Editing a nanobody against a Bacillus YolD-like protein

The target was a YolD-like family protein from Bacillus, possibly a single domain of it, with this sequence: MLRDRGTIKWTAMMLPEHVARLKHDLAETKKTDKPIIDQQQTEEFESTIAYAMSVNKSLTFSVYNSGNINQLKGFTQYINYEKKMLHIKDLSHETHFIILDDIVGVSYD

The site combined a glutamate-rich helix with a strand and its adjoining loop. The binder, a nanobody, started from this sequence: EVQLVESGGGLVQPGGSLRLSCAASGFDLSRAIMGWFRQAPGQEREFVAWILTRGRFTYYSDSAKGRFTISRDNAKNTVYLQMNSLKPEDTGVYFCAKESVLGPGGPSPSSWGQGTQVTVSS

In silico complex, binder last:
């Protein structure tokens, strides 16, 4: 049995061109383009953030930075609509300044 | 210079309707939340409604809910308050308000208009 006897026999039966394509696809999945967020979705994020701030509820922000999406959990302290910037205090009481346009997801908990 | 100019107030009978307008200038309306507040004689200015930057999401005081509708037209730099089913207790001066920074305590407007008088009497 392949699983009980190790996996080398399983992978050795793969065609060389399939192995190369799989390695290429894995490398490509590590790079992330910035997700496209339209104006309606942006306003949904703003509404969620404003509400959570009013009831002092933390959010998890998905923030795009140079090809990566990082998670930040914290409490929104201010929304600056003119500068399009959030001030977020994380659970260690450290303040983060996040540009609204870099937010690609917002969720509770 | 930020300027907010209200219009459309007047005298109306109970059950009537009015539409208030707020002409805005001196800032990018699409980068501000906008609101309406009112003040009856001898009372504090009270919140009526506010609207997010694009206009999809709106928030109302309990007294305004179901009767008043805030809207915005960013291309015309104008904010509106449609008031229906007006009552004598709606009498007061109505102020357009602008806020560019929202804190945890809710709206704290940075700029106000001069106000427009609304009088509802039977």
């Amino acid at each position: 049995m392949l699983r009980d006897r190790g996996t080398i026999k399983w992978t050795a039966m793969m065609l060389p061109e399939h192995v190369a394509r799989l390695k290429h696809d894995l490398a490509e999945t590590k790079k992330t383009d910035k997700p496209i967020i339209d104006q309606q979705q942006t306003e949904e994020f703003e509404s969620t953030i404003a509400y959570a701030m009013s009831v002092n509820k933390s959010l998890t922000f998905s923030v795009y930075n140079s090809g990566n999406i990082n998670q930040l959990k914290g409490f929104t302290q201010y929304i600056n609509y003119e500068k399009k910037m959030l001030h977020i205090k994380d659970l260690s009481h450290e303040t983060h300044f996040i540009i609204l346009d870099d937010i690609v997801g917002v969720s509770y908990d | 210079e930020v300027q907010l100019v209200e219009s459309g107030g007047g005298l109306v009978q109970p059950g009537g309707s009015l539409r208030l307008s707020c002409a805005a200038s001196g800032f990018d309306l699409s980068r501000a939340i906008m609101g309406w507040f009112r003040q009856a004689p001898g009372q504090e200015r009270e919140f009526v409604a506010w609207i997010l930057t694009r206009g999809r999401f709106t928030y109302y005081s309990d007294s305004a809910k179901g009767r008043f509708t805030i809207s915005r037209d960013n291309a015309k730099n104008t904010v509106y308050l449609q008031m229906n089913s007006l009552k004598p207790e709606d009498t007061g001066v109505y102020f357009c308000a602008k806020e560019s920074v929202l804190g945890p305590g809710g709206p704290s407007p940075s700029s106000w208009g001069q106000g427009t008088q609304v009088t509802v009497s039977s």

All structures and effects on binding were computed rather than measured. Numbering runs sequentially along each chain and follows no antibody scheme.

At the start, the binder's second binding loop, CDR2, lay against the target helix around Glu43, Glu44 and Ser47. CDR3 formed backbone hydrogen bonds with target Ile79 and Tyr81, while CDR1 reached target Tyr81 and Glu82. Each step edited the best design so far, called the incumbent.

Step 1, Arg56→Lys in CDR2, was predicted to destabilize the complex. The arginine had rested against target Gln40 and formed a salt bridge with Glu44. Lysine keeps the charge but lacks arginine's broad, hydrogen-bonding guanidinium group, so charge alone may not have been enough. The variant could not be placed reliably on the target, leaving its contacts unknown.

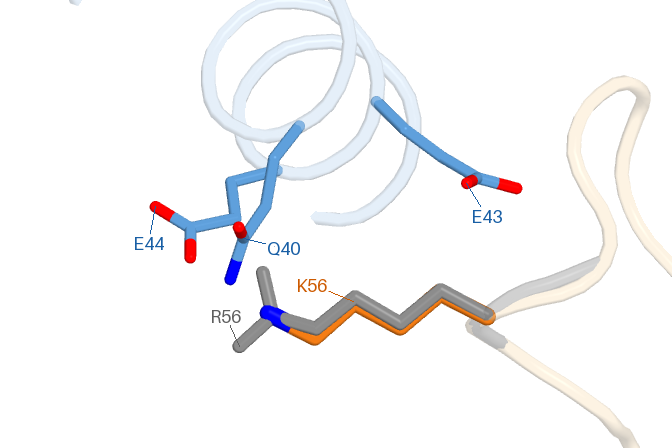
Arg56→Lys overlaid on the earlier pose near target Gln40, Glu43 and Glu44, with the old side chain gray, the new one orange and target residues blue. Throughout, dashed lines are the polar contacts of just the one model drawn; the text goes by what most predictions agree on, which may be fewer bonds.

Step 2 combined Leu52→Tyr in CDR2 with Gly103→Gln and Pro104→Asn in CDR3, and the prediction was a strongly destabilized complex. Binder Leu52 had packed against target Glu43 and Ser47. The proline had leaned on target Met53, which the glycine only grazed. No dependable binding arrangement emerged, and the effects of a bulkier residue and an altered loop could not be separated.

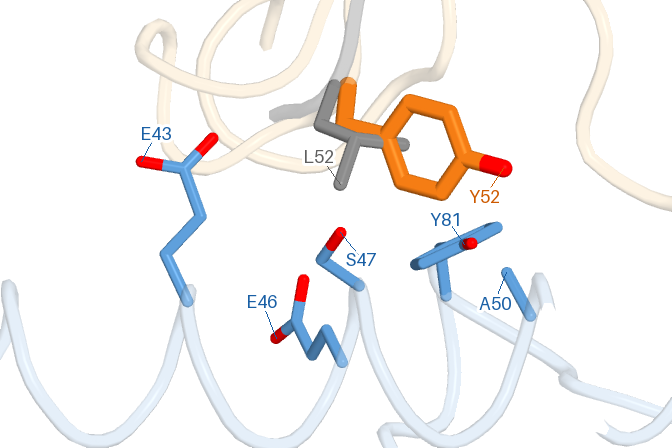
Leu52→Tyr overlaid on the earlier pose, among target Glu43, Glu46, Ser47, Ala50 and Tyr81.

In step 3, Ile33→Leu in CDR1 was predicted to destabilize the complex. The isoleucine had sat against target Tyr81. Leucine is equally large but branches farther from the backbone, which suggests that shape mattered here, although the variant's placement was too uncertain to confirm it.

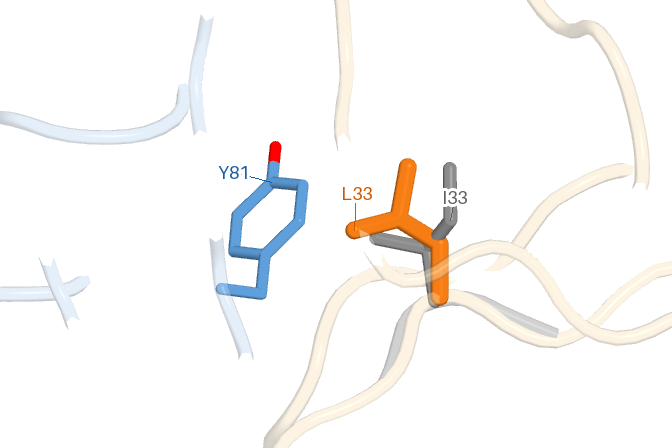
Ile33→Leu overlaid on the earlier pose beside target Tyr81.

Step 4 made Arg31→Ser, Thr53→Arg and Pro104→Ala, one edit in each loop, for a large predicted destabilization. Binder Arg31 had hydrogen-bonded to the backbone of target Glu82, binder Thr53 had bonded to target Glu46, and the proline had touched target Met53. With no trustworthy model of the new interface, the loss could not be traced to any one edit.

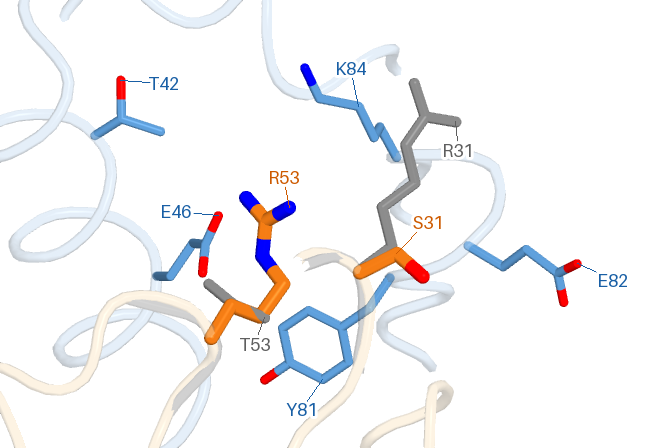
Thr53→Arg and Arg31→Ser overlaid on the earlier pose near target Glu46, Tyr81 and Glu82.

Val101→Met in CDR3, at step 5, was predicted to destabilize the complex severely. Valine had nestled against target Tyr78 and Asn80. Its short, branched side chain suits an extended backbone, and a long, flexible methionine may have fitted less well beside the target strand. The new contacts could not be established.

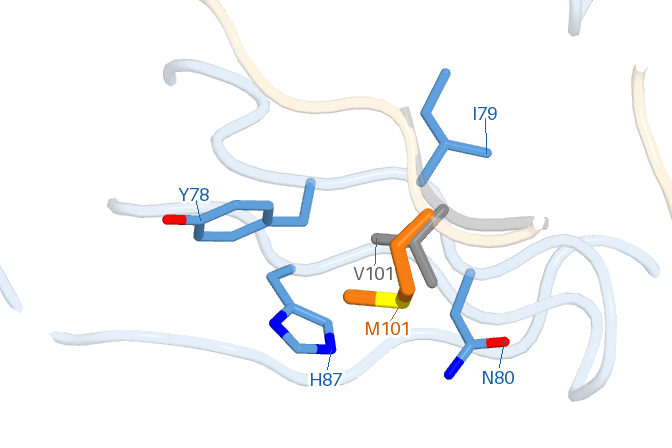
Val101→Met with target Tyr78, Ile79, Asn80 and His87.

Step 6 tried Gly55→Ser in CDR2, and predicted stability fell sharply. The glycine backbone had hydrogen-bonded to target Glu43. Glycine permits turns that other residues adopt with difficulty, so even a small side chain might have distorted the loop, though there was no reliable pose to check. The starting design remained the incumbent.

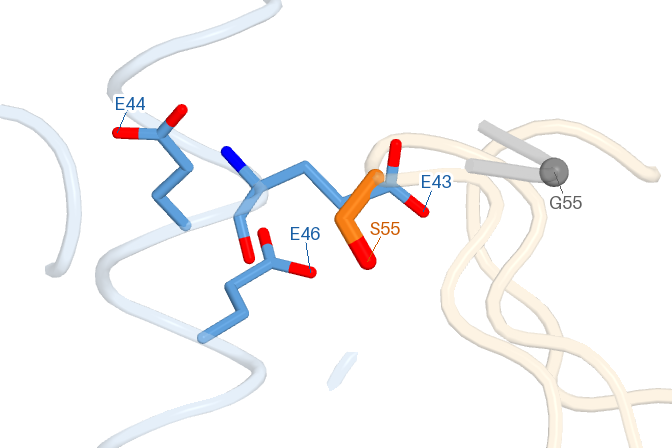
Gly55→Ser overlaid on the earlier pose near target Glu43, Glu44 and Glu46.

Step 7, Glu99→Ile in CDR3, was predicted to stabilize the complex and gave a new incumbent. Both residues only brushed target Tyr81, but the binder shifted. Its Ser100 gained packing against target Glu82, and its Leu102 against target Ala50. Meanwhile binder Arg31 let go of target Glu82, and binder Thr53 lost its bond to target Glu46. Removing a negative charge near an acidic site may have helped, as may the new seating; direct contact explained little.

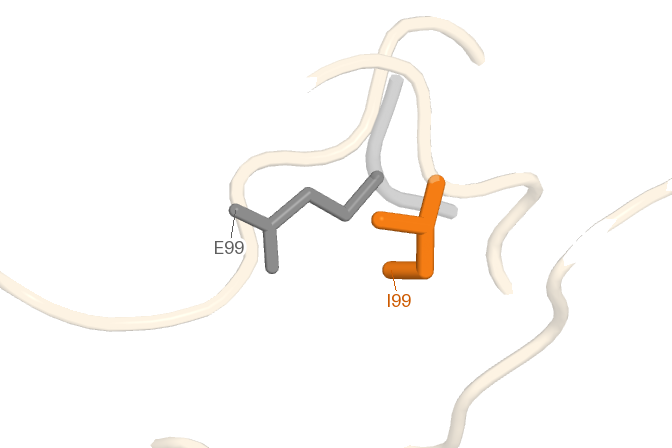
Glu99→Ile, with no target residue near enough to be drawn.

At step 8, Arg54→Leu in CDR2 was predicted to stabilize the complex greatly, and it was carried forward. The incumbent's arginine had formed a salt bridge with target Glu43. Leucine gave that up, kept the backbone hydrogen bond and packing there, and extended the packing to target Gln39 and Gln40. Binder Arg56 now supplied a salt bridge to target Glu43 and bonded to the backbone of Gln40. Glutamine and glutamate have nonpolar stems beneath their polar tips, and leucine plausibly covered these while leaving the charge pairing to its neighbour.

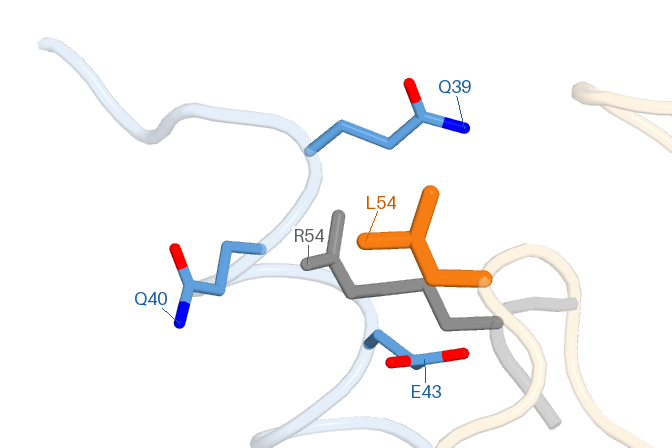
Arg54→Leu beside target Gln39, Gln40 and Glu43.

Step 9 joined Leu54→Arg and Phe57→Tyr in CDR2 to Leu102→Met in CDR3, with a large predicted destabilization. The CDR2 replacements kept their predecessors' partners on the helix, while methionine lost the packing against target Ala50. Binder Arg56 lost its recently gained bonds, and binder Ser30 lost a backbone hydrogen bond to target Gln39. Undoing step 8 probably contributed, but the share of each edit was unresolved.

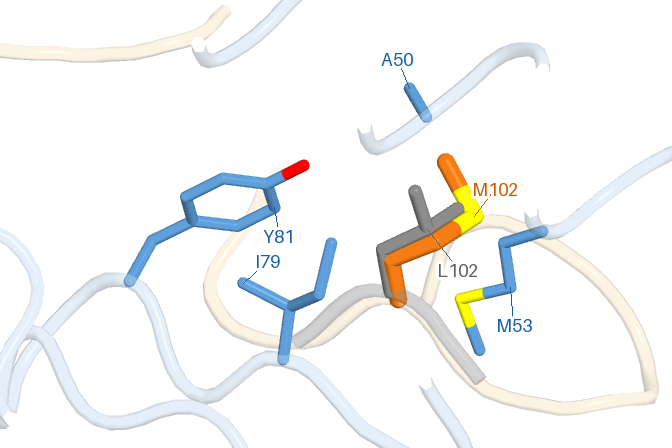
Leu102→Met among target Ala50, Met53, Ile79 and Tyr81.

Made alone in step 10, Leu52→Tyr was predicted to destabilize the complex strongly. Leucine had packed against target Glu43, Glu46 and Ser47. Tyrosine dropped the Ser47 contact but hydrogen-bonded to target Tyr81 and the Glu46 backbone, and binder Thr53 and Tyr59 also gained hydrogen bonds. However, target Glu43 lost its bond to binder Gly55 and its salt bridge to binder Arg56, while binder Ile99 lost the packing it had by then acquired against target Tyr81. The larger ring seemed to disturb contacts worth more than those it added.

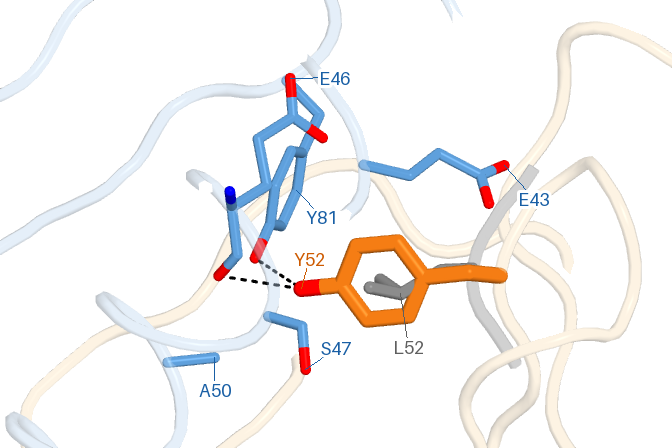
Leu52→Tyr with target Glu43, Glu46, Ser47, Ala50 and Tyr81.

Step 11 introduced Thr53→Ser in CDR2 with Pro107→Gly and Ser108→Glu in CDR3, and the complex was predicted to be much less stable. The threonine had only skimmed target Gln39 and Glu43, and the other two residues had no consistent contact. The variant had no credible pose, and the contacts did not explain the result. A looser loop or the added negative charge could have been responsible.

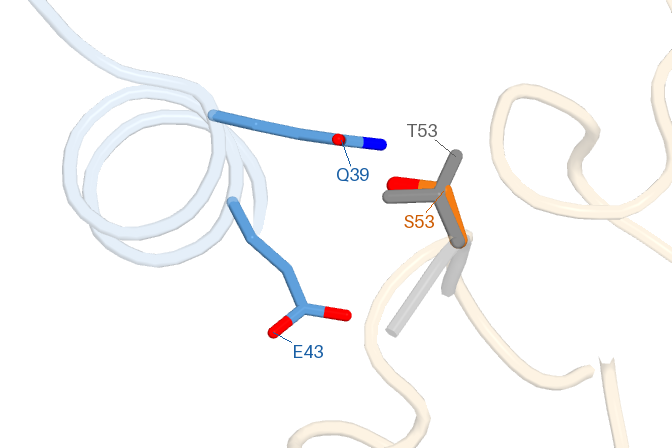
Thr53→Ser overlaid on the earlier pose near target Gln39 and Glu43.

Phe57→Ser in CDR2, the edit of step 12, was predicted to destabilize the complex. The ring had covered target Glu43, Glu44 and Ser47. Serine instead hydrogen-bonded to Ser47 and, through its backbone, to Glu43. Among nearby rearrangements, binder Gly55 lost its bond to target Glu43, binder Arg56 lost its salt bridge there, and binder Arg31 came near the similarly charged target Lys84. The new hydrogen bonds apparently did not replace a broad packing surface.

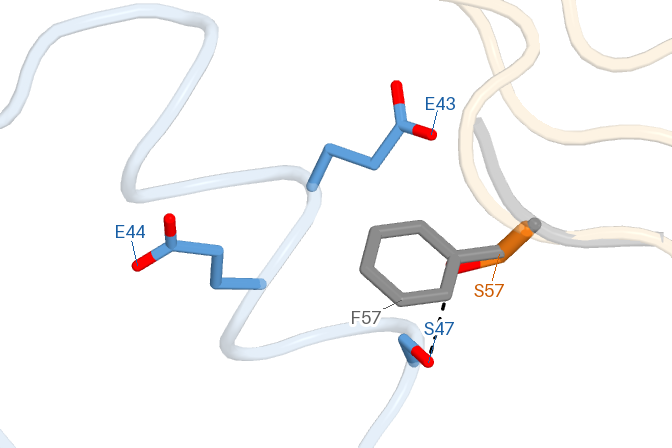
Phe57→Ser beside target Glu43, Glu44 and Ser47.

Step 13 made Ser100→Leu, Gly103→Arg and Pro104→Ala, all in CDR3. Together they were predicted to stabilize the complex, and all three entered the incumbent. Leucine preserved serine's backbone bond to target Tyr81 and its packing against Glu82. Arginine lay against target Tyr78, which glycine had scarcely reached, while alanine, like the proline in the previous incumbent, made only glancing contact. Binder Ser110 lost a hydrogen bond to target Glu82. The added packing on the aromatic ring was a plausible source of the gain, but no edit was tested alone.

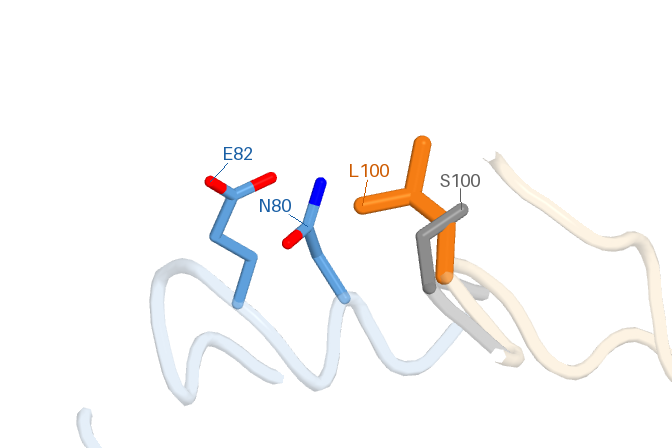
Ser100→Leu near target Asn80 and Glu82.

For step 14, Leu52→Gly, Leu54→Ile and Leu100→Val, the prediction was a heavy destabilization. Isoleucine and valine kept the partners of the leucines they replaced, but glycine surrendered nearly all the packing against target Glu43, Glu46 and Ser47. Binder Arg56 lost its bonds to target Gln40 and Glu43, and binder Ile99 came away from target Tyr81. A gap at binder position 52 was a likely cause, though the other edits could also have mattered.

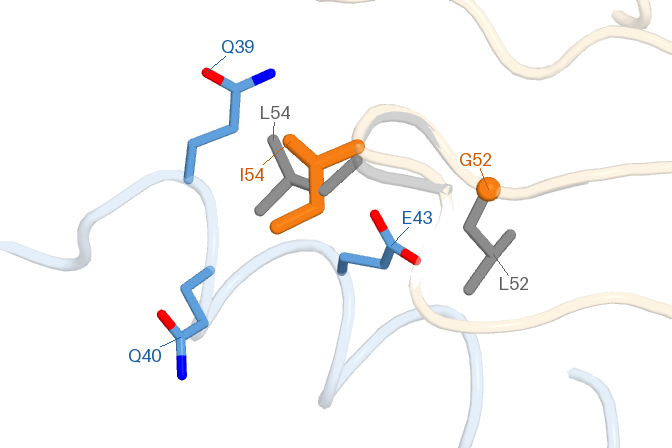
Leu54→Ile and Leu52→Gly near target Gln39, Gln40 and Glu43, with the old binder overlaid on the new pose.

Step 15, Arg56→Asn, was predicted to destabilize the complex greatly. In the incumbent, this arginine formed salt bridges with target Glu43 and Glu44, bonded to the Gln40 backbone and packed along the helix. Asparagine made only faint contact with target Glu43 and Ser47. Taken with the lysine result, this suggested that the position needed arginine's reach and bonding geometry as well as its charge.

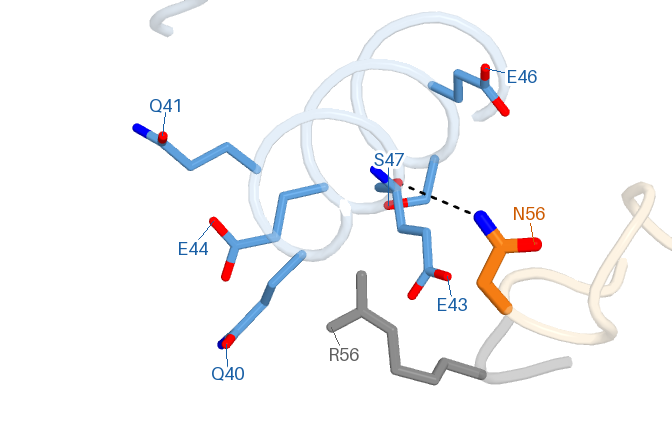
Arg56→Asn with target residues including Gln40, Glu43, Glu44 and Ser47.

With Leu54→Tyr in step 16, predicted stability dropped steeply. Tyrosine kept the backbone bond to target Glu43 and added a hydrogen bond to Gln39, but lost leucine's packing against Gln40. The binder shifted, separating its Arg56 from target Gln40 and breaking the bond from its Ser30 to target Gln39. Like arginine before it, tyrosine may have been too large to let the neighbouring residues settle.

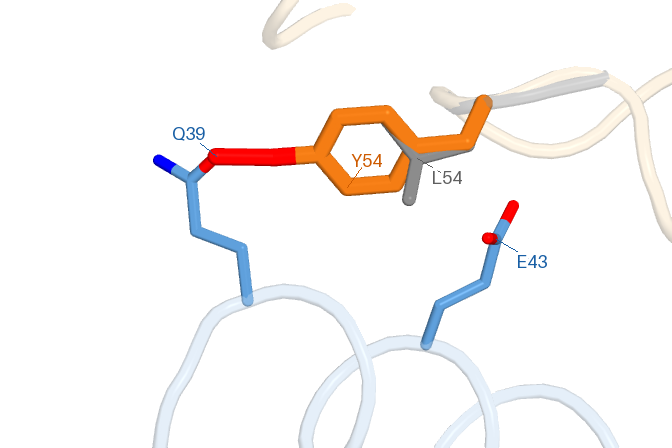
Leu54→Tyr beside target Gln39 and Glu43, with the old binder overlaid on the new pose.

Step 17, Tyr59→Thr in CDR2, was predicted to leave stability essentially unchanged, and the incumbent stayed. Tyrosine had hydrogen-bonded to target Ser47, whereas the shorter threonine made no lasting contact. Binder Trp50 gained packing against target Tyr81, and binder Val101 against target Asn80. Perhaps these compensated, or perhaps the lost bond had contributed little.

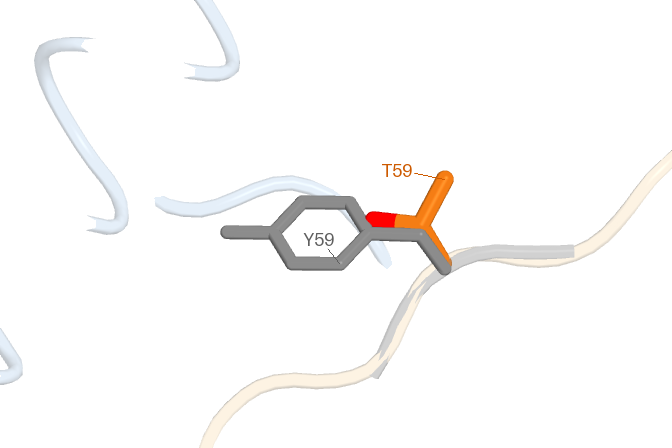
Tyr59→Thr with the old binder overlaid on the new pose and no target residue near enough to be drawn.

The best design overall was the one from step 13, carrying Arg54→Leu, Glu99→Ile, Ser100→Leu, Gly103→Arg and Pro104→Ala. Its interface was modelled with confidence, and its complex was predicted to be far more stable than the starting one.

Its sequence was: EVQLVESGGGLVQPGGSLRLSCAASGFDLSRAIMGWFRQAPGQEREFVAWILTLGRFTYYSDSAKGRFTISRDNAKNTVYLQMNSLKPEDTGVYFCAKILVLRAGGPSPSSWGQGTQVTVSS

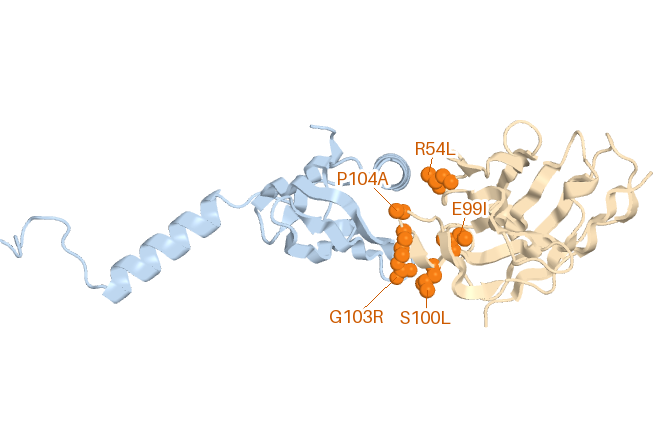
The whole final complex, with the target pale blue, the binder pale orange and side chains that differ from the start as orange spheres.

Against the target helix, the predictions favored a closely fitted CDR2 centred on target Glu43. On the binder, that meant leucines at 52 and 54 and an aromatic ring at 57 for packing, glycine at 55 for its backbone bond, and arginine at 56 to pair with target Glu43 and Glu44. Acidic as the helix was, more positive charge did not always help, since leucine outperformed arginine at 54. Binder position 59 tolerated a smaller residue.

Along the target strand and loop, the predictions favored keeping the backbone bonds from binder positions 100 and 102 to target Tyr81 and Ile79, surrounded by the binder's branched nonpolar Ile33, Ile99, Val101 and Leu102. Binder Leu100, Arg103 and Ala104 were supported only as a set. The binder residues to avoid, by these predictions, were tyrosine at 52 or 54, serine at 55 or 57, lysine or asparagine at 56, leucine at 33, glutamate at 99 and methionine at 101. Extra hydrogen bonds did not improve predicted stability when they came at the cost of packing and of binder Arg56's hold on the helix.